A binder for this site has to fit two kinds of surface at once. The target, a DUF2642 domain-containing protein from Bacillota, presents a largely nonpolar helix beside a β-strand. Their aliphatic and aromatic side chains call for close hydrophobic contact, while the strand's backbone and nearby polar groups need hydrogen-bond partners to replace the water they lose.

Target sequence: MDGTAVSFNSSFDPYVYQAALTLIGDSVTVQTTHGSVRGVLINALPDHLVVESARTPFYIRIQQIVWIFPG

Starting design, a 93-residue minibinder: SKEIIIPARMYDYKDEEEVTVGAIILGDDKKTTVLVYRVDENGNDKAFESEIDKDYSFDKIKDAVEKLIDDNSDYFPAGAADEINEKLDYIDQ

The two are predicted to dock like this:
Amino acid sequence: MDGTAVSFNSSFDPYVYQAALTLIGDSVTVQTTHGSVRGVLINALPDHLVVESARTPFYIRIQQIVWIFPG
Amino acid sequence: SKEIIIPARMYDYKDEEEVTVGAIILGDDKKTTVLVYRVDENGNDKAFESEIDKDYSFDKIKDAVEKLIDDNSDYFPAGAADEINEKLDYIDQ
């Protein structure tokens, strides 16, 4: 079985992931359930994004994203 | 290119599952593309898109989201357009 139970419980959104790949290297603002992060999107993985703000990487899980805006 | 990404998680009362409905707005030199999508718990997905003028406004984007979802209502839980457009209103502030 694929009892990997992957409760990917809304943690994987292929549309967010694919769109985020196109934004790598760009400045973005990411609104999360806990506040916003503004910086350069330096990586996107299926389960999280990495946004660098003032040389500090912020790891943002896909399920916490409310929206992403360029700039 | 300019890209706005709005995933919105909703409970689909008909199928009794959590789904993601969302919008992607992609602008380039000539046009703005509005895409709406749905992804269920099993990873099944569907998307629909249309194009609007390059000189878009948030009102035009919201109209496009509403039309795409209304035209494809079999694929979207009730309230999907409202959920997405509420978030666009926050961005527009």

All structures and outcomes here are a model's predictions, plausible but untested by experiment.

At the outset, the binder's first strand lies along the target's Ile65–Phe69 segment, its other strands surround the target's Tyr15, and its second helix reaches the target's Val66, Trp67 and Phe69. Each variant is made from the running best, initially the starting design, and every swap is in the binder.

## Variant 1: positions 58 and 87

The p.Phe58Ile/p.Lys87Ile variant is predicted to bind on par with the running best. In the binder's first helix, Phe58 only grazes the target's Phe69, and isoleucine makes no lasting contact. In the second helix, replacing Lys87 shifts contact from the target's Val66 to Trp67. The binder's Tyr90 also settles against Trp67, and its Arg9 gains a hydrogen bond to the backbone of the target's Ile65. These additions bring no net predicted gain, and neither swap is kept.

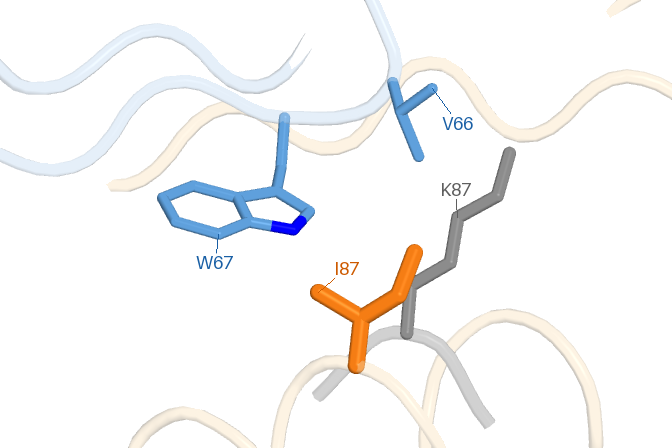
The p.Lys87Ile swap beside the target's Val66 and Trp67, with the old side chain gray, the new one orange and target residues blue. The close-ups each come from a single predicted structure, whose polar contacts are dashed; the text counts only contacts that most of the models share.

## Variant 2: position 91

According to the prediction, p.Ile91Leu makes the binder no better or worse at holding the target. From the second helix, Ile91 touches both Trp67 and Phe69 of the target, whereas leucine, equal in size but differently branched, reaches only Trp67. The binder's Tyr90 moves against Trp67, perhaps compensating, while its Glu3 leaves the target's Ala19. Isoleucine stays.

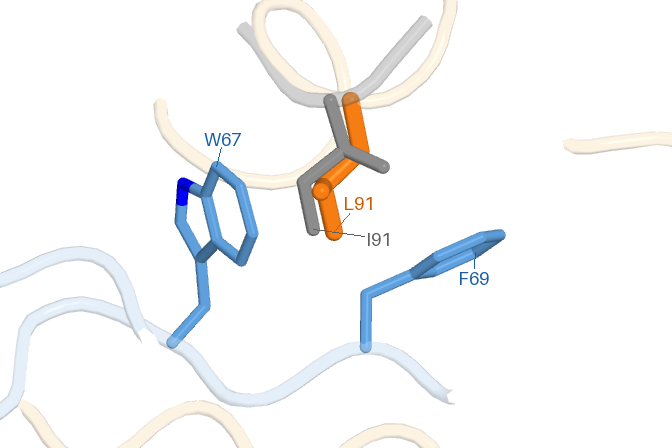
The p.Ile91Leu swap with the target's Trp67 and Phe69.

## Variant 3: positions 4 and 5

The p.Ile4Leu/p.Ile5Pro variant is expected to bind more weakly than the running best. The model cannot place it reliably, so only the old contacts are informative. In the binder's first strand, Ile4 rests against the target's Phe69, while Ile5 nestles among the target's Val16, Ala19 and Ile68 and pairs with Ile68 backbone to backbone. Proline has no amide hydrogen and tends to distort strands, making it the likelier culprit, though the swaps are not separated. Both are dropped.

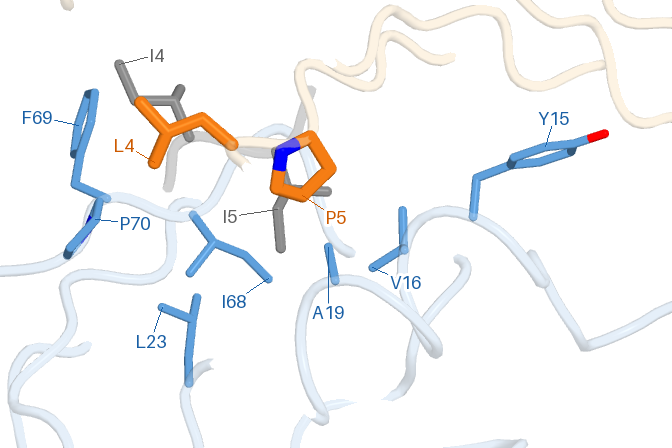
The p.Ile4Leu/p.Ile5Pro swaps near the target's Val16, Ala19, Ile68 and Phe69.

## Variant 4: positions 37 and 47

Predicted affinity after p.Tyr37Val/p.Ala47Tyr is reduced, and no dependable binding arrangement emerges. The binder's Tyr37, in the third strand, hydrogen-bonds to the target's Asp13 and lies against both it and Tyr15. Valine has neither the hydroxyl nor the reach for this. Meanwhile, a ring replacing the small Ala47 in the fourth strand might crowd the target's Tyr15. Either swap could be responsible, and neither is retained.

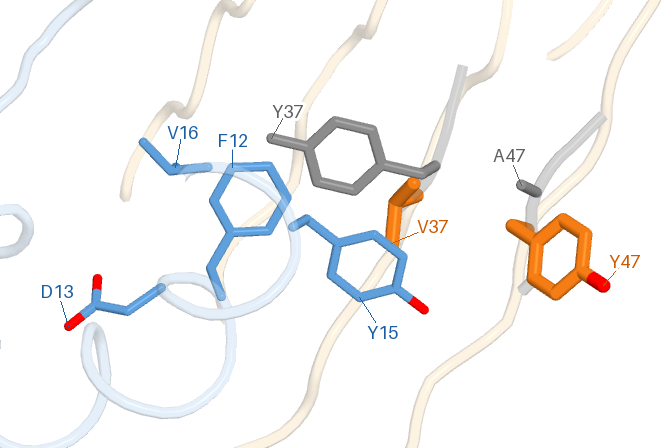
The p.Tyr37Val/p.Ala47Tyr swaps around the target's Asp13 and Tyr15.

## Variant 5: position 90

The computed affinity conferred by p.Tyr90Phe roughly equals that of the running best. Tyr90, in the binder's second helix, merely brushes the target's Trp67, and phenylalanine makes fuller contact. Elsewhere, the binder's Arg9 loses its hydrogen bond to the backbone of the target's Ile62. The tyrosine hydroxyl seems dispensable, but removing it earns nothing, so Tyr90 remains.

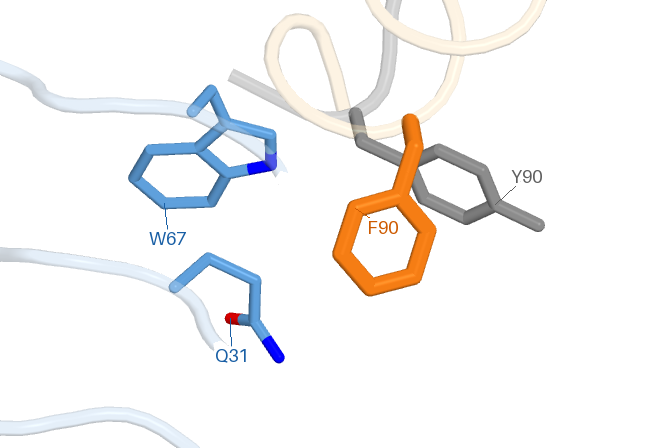
The p.Tyr90Phe swap with the target's Gln31 and Trp67.

## Variant 6: positions 5 and 24

The p.Ile5Gln/p.Ile24Val variant is predicted to bind more weakly than the running best. Its position on the target is uncertain. Glutamine can still pair through its backbone, but it would bring a polar amide among the target's nonpolar Val16, Ala19 and Ile68, where Ile5 sits. Valine also shortens Ile24, the second-strand residue touching the target's Tyr15. Burying the amide is a plausible cost, although both swaps may contribute. The pair is discarded.

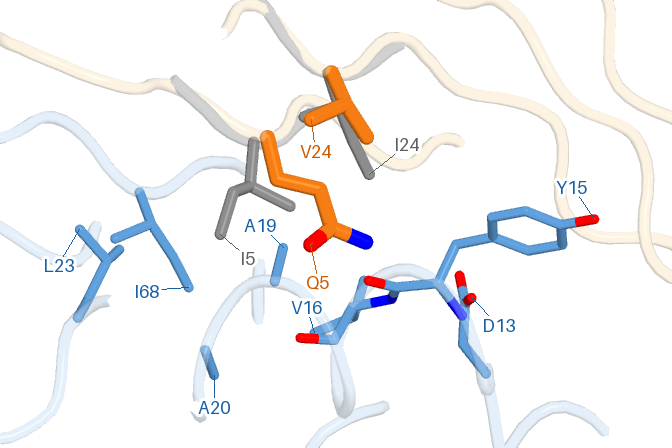
The p.Ile5Gln/p.Ile24Val variant laid onto the earlier design's pose, near the target's Tyr15, Val16, Ala19 and Ile68.

## Variant 7: position 18

According to the prediction, p.Glu18Tyr leaves the binder's hold on the target about the same. Neither glutamate nor tyrosine at this second-strand position keeps a consistent contact with the target. An aromatic ring presumably offers little without a surface to cover, and the swap is not adopted.

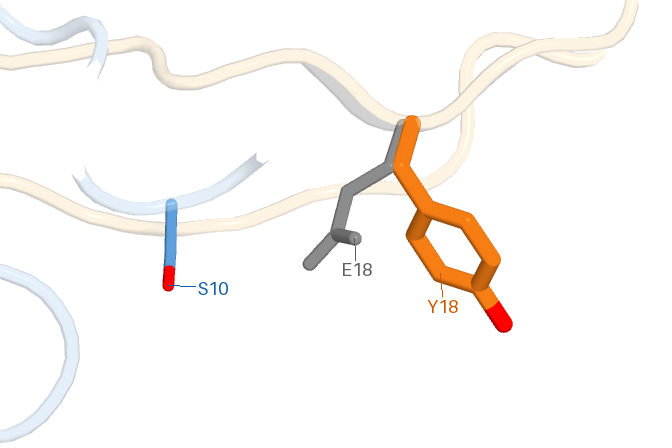
The p.Glu18Tyr swap with the target's Ser10.

## Variant 8: position 46

From the prediction, one would expect the p.Lys46Val variant to bind about as tightly as the running best. Lysine and valine alike only skim the target's Tyr15 from the binder's fourth strand. At this edge of the interface, charge and length appear to matter little. Lys46 stays.

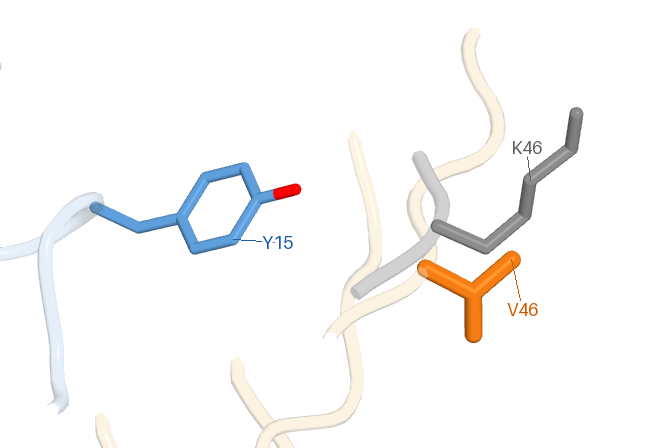
The p.Lys46Val swap beside the target's Tyr15.

## Variant 9: positions 7 and 47

Modelled affinity after p.Pro7Ser/p.Ala47Glu is essentially unchanged. Pro7, in the binder's first strand, touches the target's Val16 and Ile65. Serine gives up those contacts but hydrogen-bonds to the target's Asp13 and, having the amide hydrogen that proline lacks, pairs with the backbone of the target's Val66. The binder's Glu47 keeps alanine's contact with the target's Tyr15 and adds a hydrogen bond to it. The new bonds may only repay the lost nonpolar contact and the cost of stripping water from polar groups. Neither swap is carried forward.

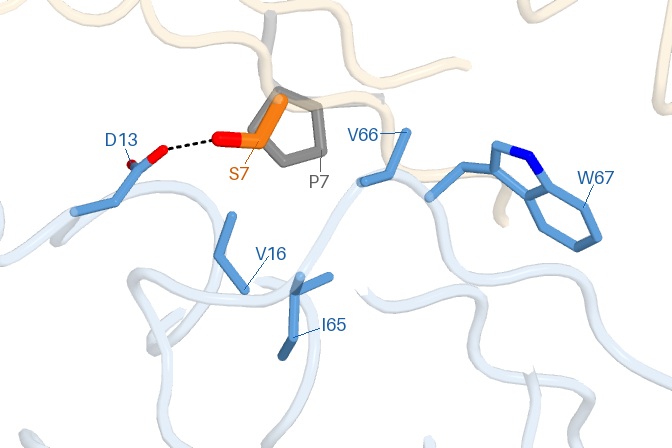
The p.Pro7Ser swap with the target's Asp13, Val16, Ile65 and Val66.

## Variant 10: positions 9 and 47

The predicted affinity conferred by p.Arg9Tyr/p.Ala47Ile trails that of the running best, and the model finds no convincing placement. Arg9, in the binder's first strand, hydrogen-bonds to the backbone of the target's Ile62 and leans against Gln63. A rigid tyrosine may be unable to mimic arginine's long, flexible hydrogen-bond donor. Branched isoleucine might also fit poorly where Ala47 meets the target's Tyr15. The blame cannot be apportioned, and both swaps are dropped.

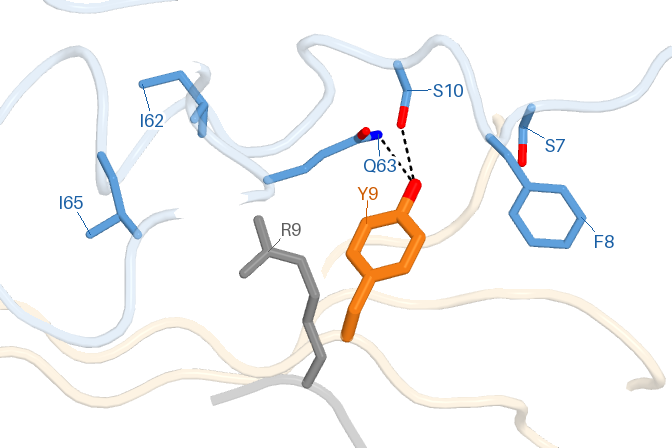
The p.Arg9Tyr swap near the target's Ile62, Gln63 and Ile65.

## Variant 11: position 90

The p.Tyr90Ile variant is predicted to match the running best in binding. Like phenylalanine, isoleucine meets the target's Trp67 more fully than tyrosine does, while the binder's Glu3 loses touch with the target's Ala19. Aromatic and aliphatic side chains thus seem interchangeable here, and Tyr90 is retained.

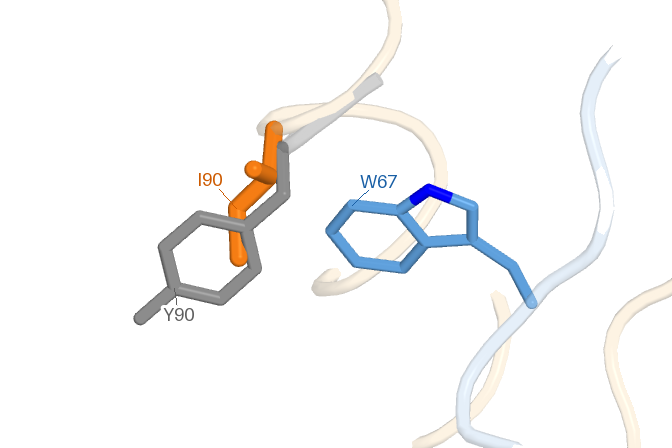
The p.Tyr90Ile swap beside the target's Trp67.

## Variant 12: positions 5 and 24

According to the prediction, p.Ile5Val/p.Ile24Leu neither strengthens nor weakens the binder's grip. Val5 preserves isoleucine's contacts with the target's Val16, Ala19 and Ile68, including the backbone pairing. Leu24 gives up the target's Tyr15 and only grazes Ala19. Set beside the proline and glutamine variants, this suggests that position 5 suits a nonpolar, strand-forming residue, with some latitude in size. Both isoleucines stay.

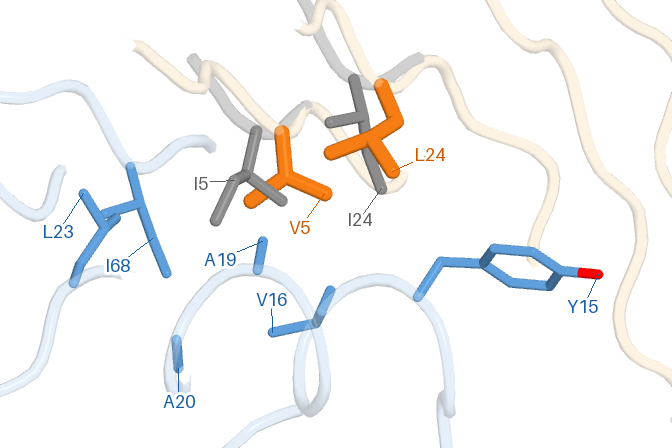
The p.Ile5Val/p.Ile24Leu swaps with the target's Tyr15, Val16, Ala19 and Ile68.

## Variant 13: positions 3 and 39

The p.Glu3Ala/p.Val39Ile variant is expected to bind far more tightly than the running best. In the binder's first strand, Glu3 hydrogen-bonds to the target's Thr22 and touches Ala19 and Leu23, whereas alanine retains only Leu23. In the third strand, Val39 meets the target's Pro14 and Tyr15, and the larger isoleucine meets Asp13 and Tyr15.

The contacts alone do not explain so large a gain. Removing a charge from nonpolar surroundings may be worth more than the lost hydrogen bond, and isoleucine may fit better beside the target's Tyr15. Neither swap is tested alone, and both enter the new running best.

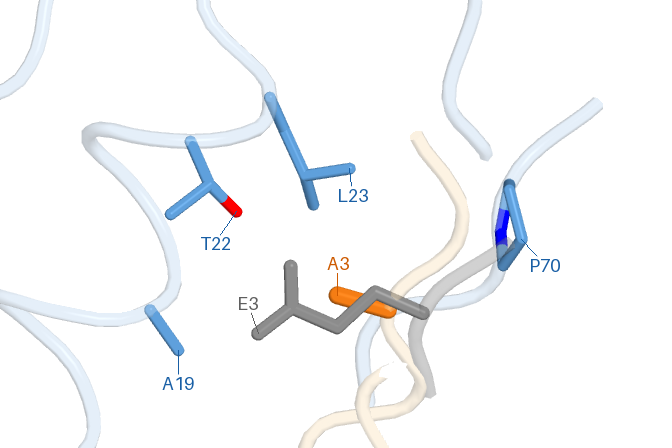
The p.Glu3Ala swap with the target's Ala19, Thr22 and Leu23.

## Variant 14: positions 4 and 91

Predicted affinity after p.Ile4Thr/p.Ile91Val is reduced. The binder's Thr4 still touches the target's Phe69, and its Val91 still touches Trp67 and Phe69, so no lost partner accounts for the decline. Both side chains are smaller and threonine is more polar, so they may cover these rings less effectively. The running best keeps both isoleucines.

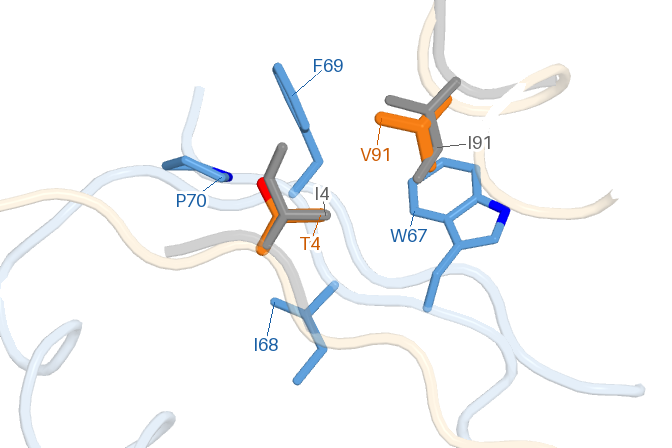
The p.Ile4Thr/p.Ile91Val swaps against the target's Trp67 and Phe69.

## Variant 15: position 7

The computed affinity conferred by p.Pro7Val far exceeds that of the running best. Valine gives up proline's contacts with the target's Val16 and Ile65 but forms a backbone hydrogen bond with the target's Val66, extending the pairing between the two strands.

Serine makes this bond too without a predicted gain, so the bond is probably only part of the explanation. Valine is nonpolar and favors strand geometry, which may help, although serine appears in an earlier background and alongside another swap. Val7 joins Ala3 and Ile39 in the running best.

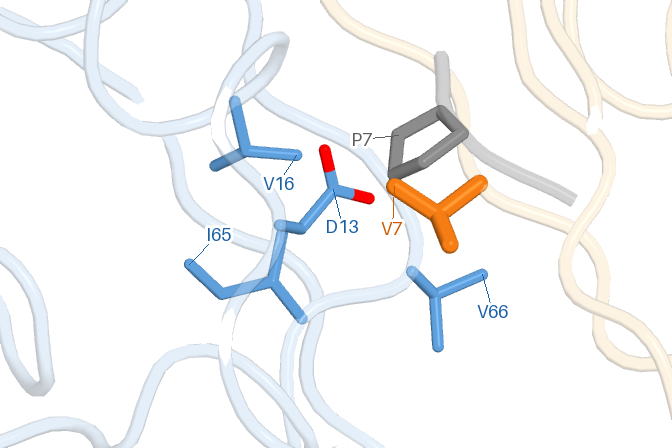
The p.Pro7Val swap with the target's Val16, Ile65 and Val66.

## Variant 16: positions 39 and 47

The p.Ile39Ala/p.Ala47Ser variant is predicted to bind more weakly than the running best. The binder's Ile39 lies against the target's Asp13 and Tyr15, while alanine keeps no regular contact. Ser47 maintains contact with the target's Tyr15 and adds a hydrogen bond to it. Losing isoleucine's bulk is a plausible cause, though serine may carry a cost of its own. Neither swap is kept.

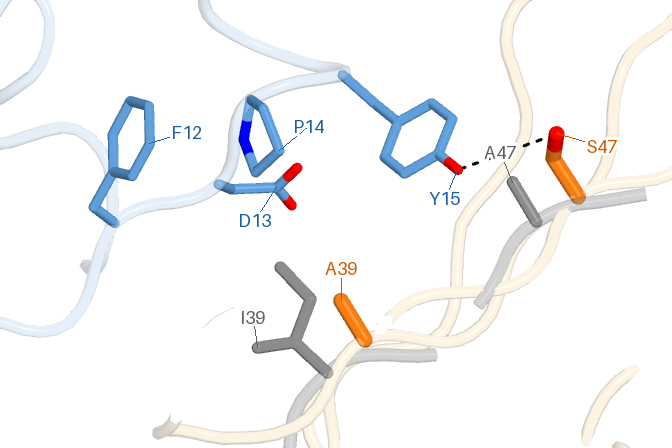
The p.Ile39Ala/p.Ala47Ser swaps around the target's Asp13 and Tyr15.

## What the target asks of a binder

The best design overall carries p.Glu3Ala/p.Pro7Val/p.Val39Ile. It is predicted to bind far better than the starting design, with a confidently modelled interface.

Final sequence: SKAIIIVARMYDYKDEEEVTVGAIILGDDKKTTVLVYRIDENGNDKAFESEIDKDYSFDKIKDAVEKLIDDNSDYFPAGAADEINEKLDYIDQ

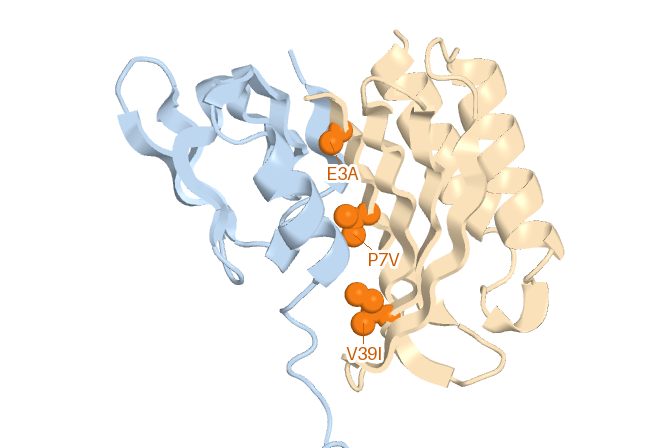
The final complex, with the target pale blue, the binder pale orange and side chains that differ from the start shown as orange spheres.

Above all, the predictions favor a largely nonpolar binder strand whose backbone pairs with the target's Val66 and Ile68. They favor valine over proline at binder position 7, isoleucine or valine at 5, and alanine at 3 in combination with isoleucine at 39. At the strand's end, the binder's Arg9 donates hydrogen bonds to the backbone of the target's Ile62, Gln63 and Ile65.

Around the target's Tyr15, the favored binder has nonpolar Ile24, Leu35 and Ile39 and a small Ala47. Its Tyr37 hydrogen-bonds to the target's Asp13, and its Asp45 to Tyr15. Over the target's Trp67 and Phe69, the predictions favor full-sized hydrophobic side chains at binder positions 4 and 91, while positions 18, 46 and 90 tolerate the alternatives tried.

The predictions argue against proline or glutamine at binder position 5, shrinking the side chains at 37 and 39 or at 4 and 91, replacing Arg9 with a ring, and bulky hydrophobic residues at 47. Each warning comes from paired swaps, so it applies most firmly to the combinations tried. Extra side-chain hydrogen bonds to the target's Tyr15 bring no predicted gain in the variants that add them.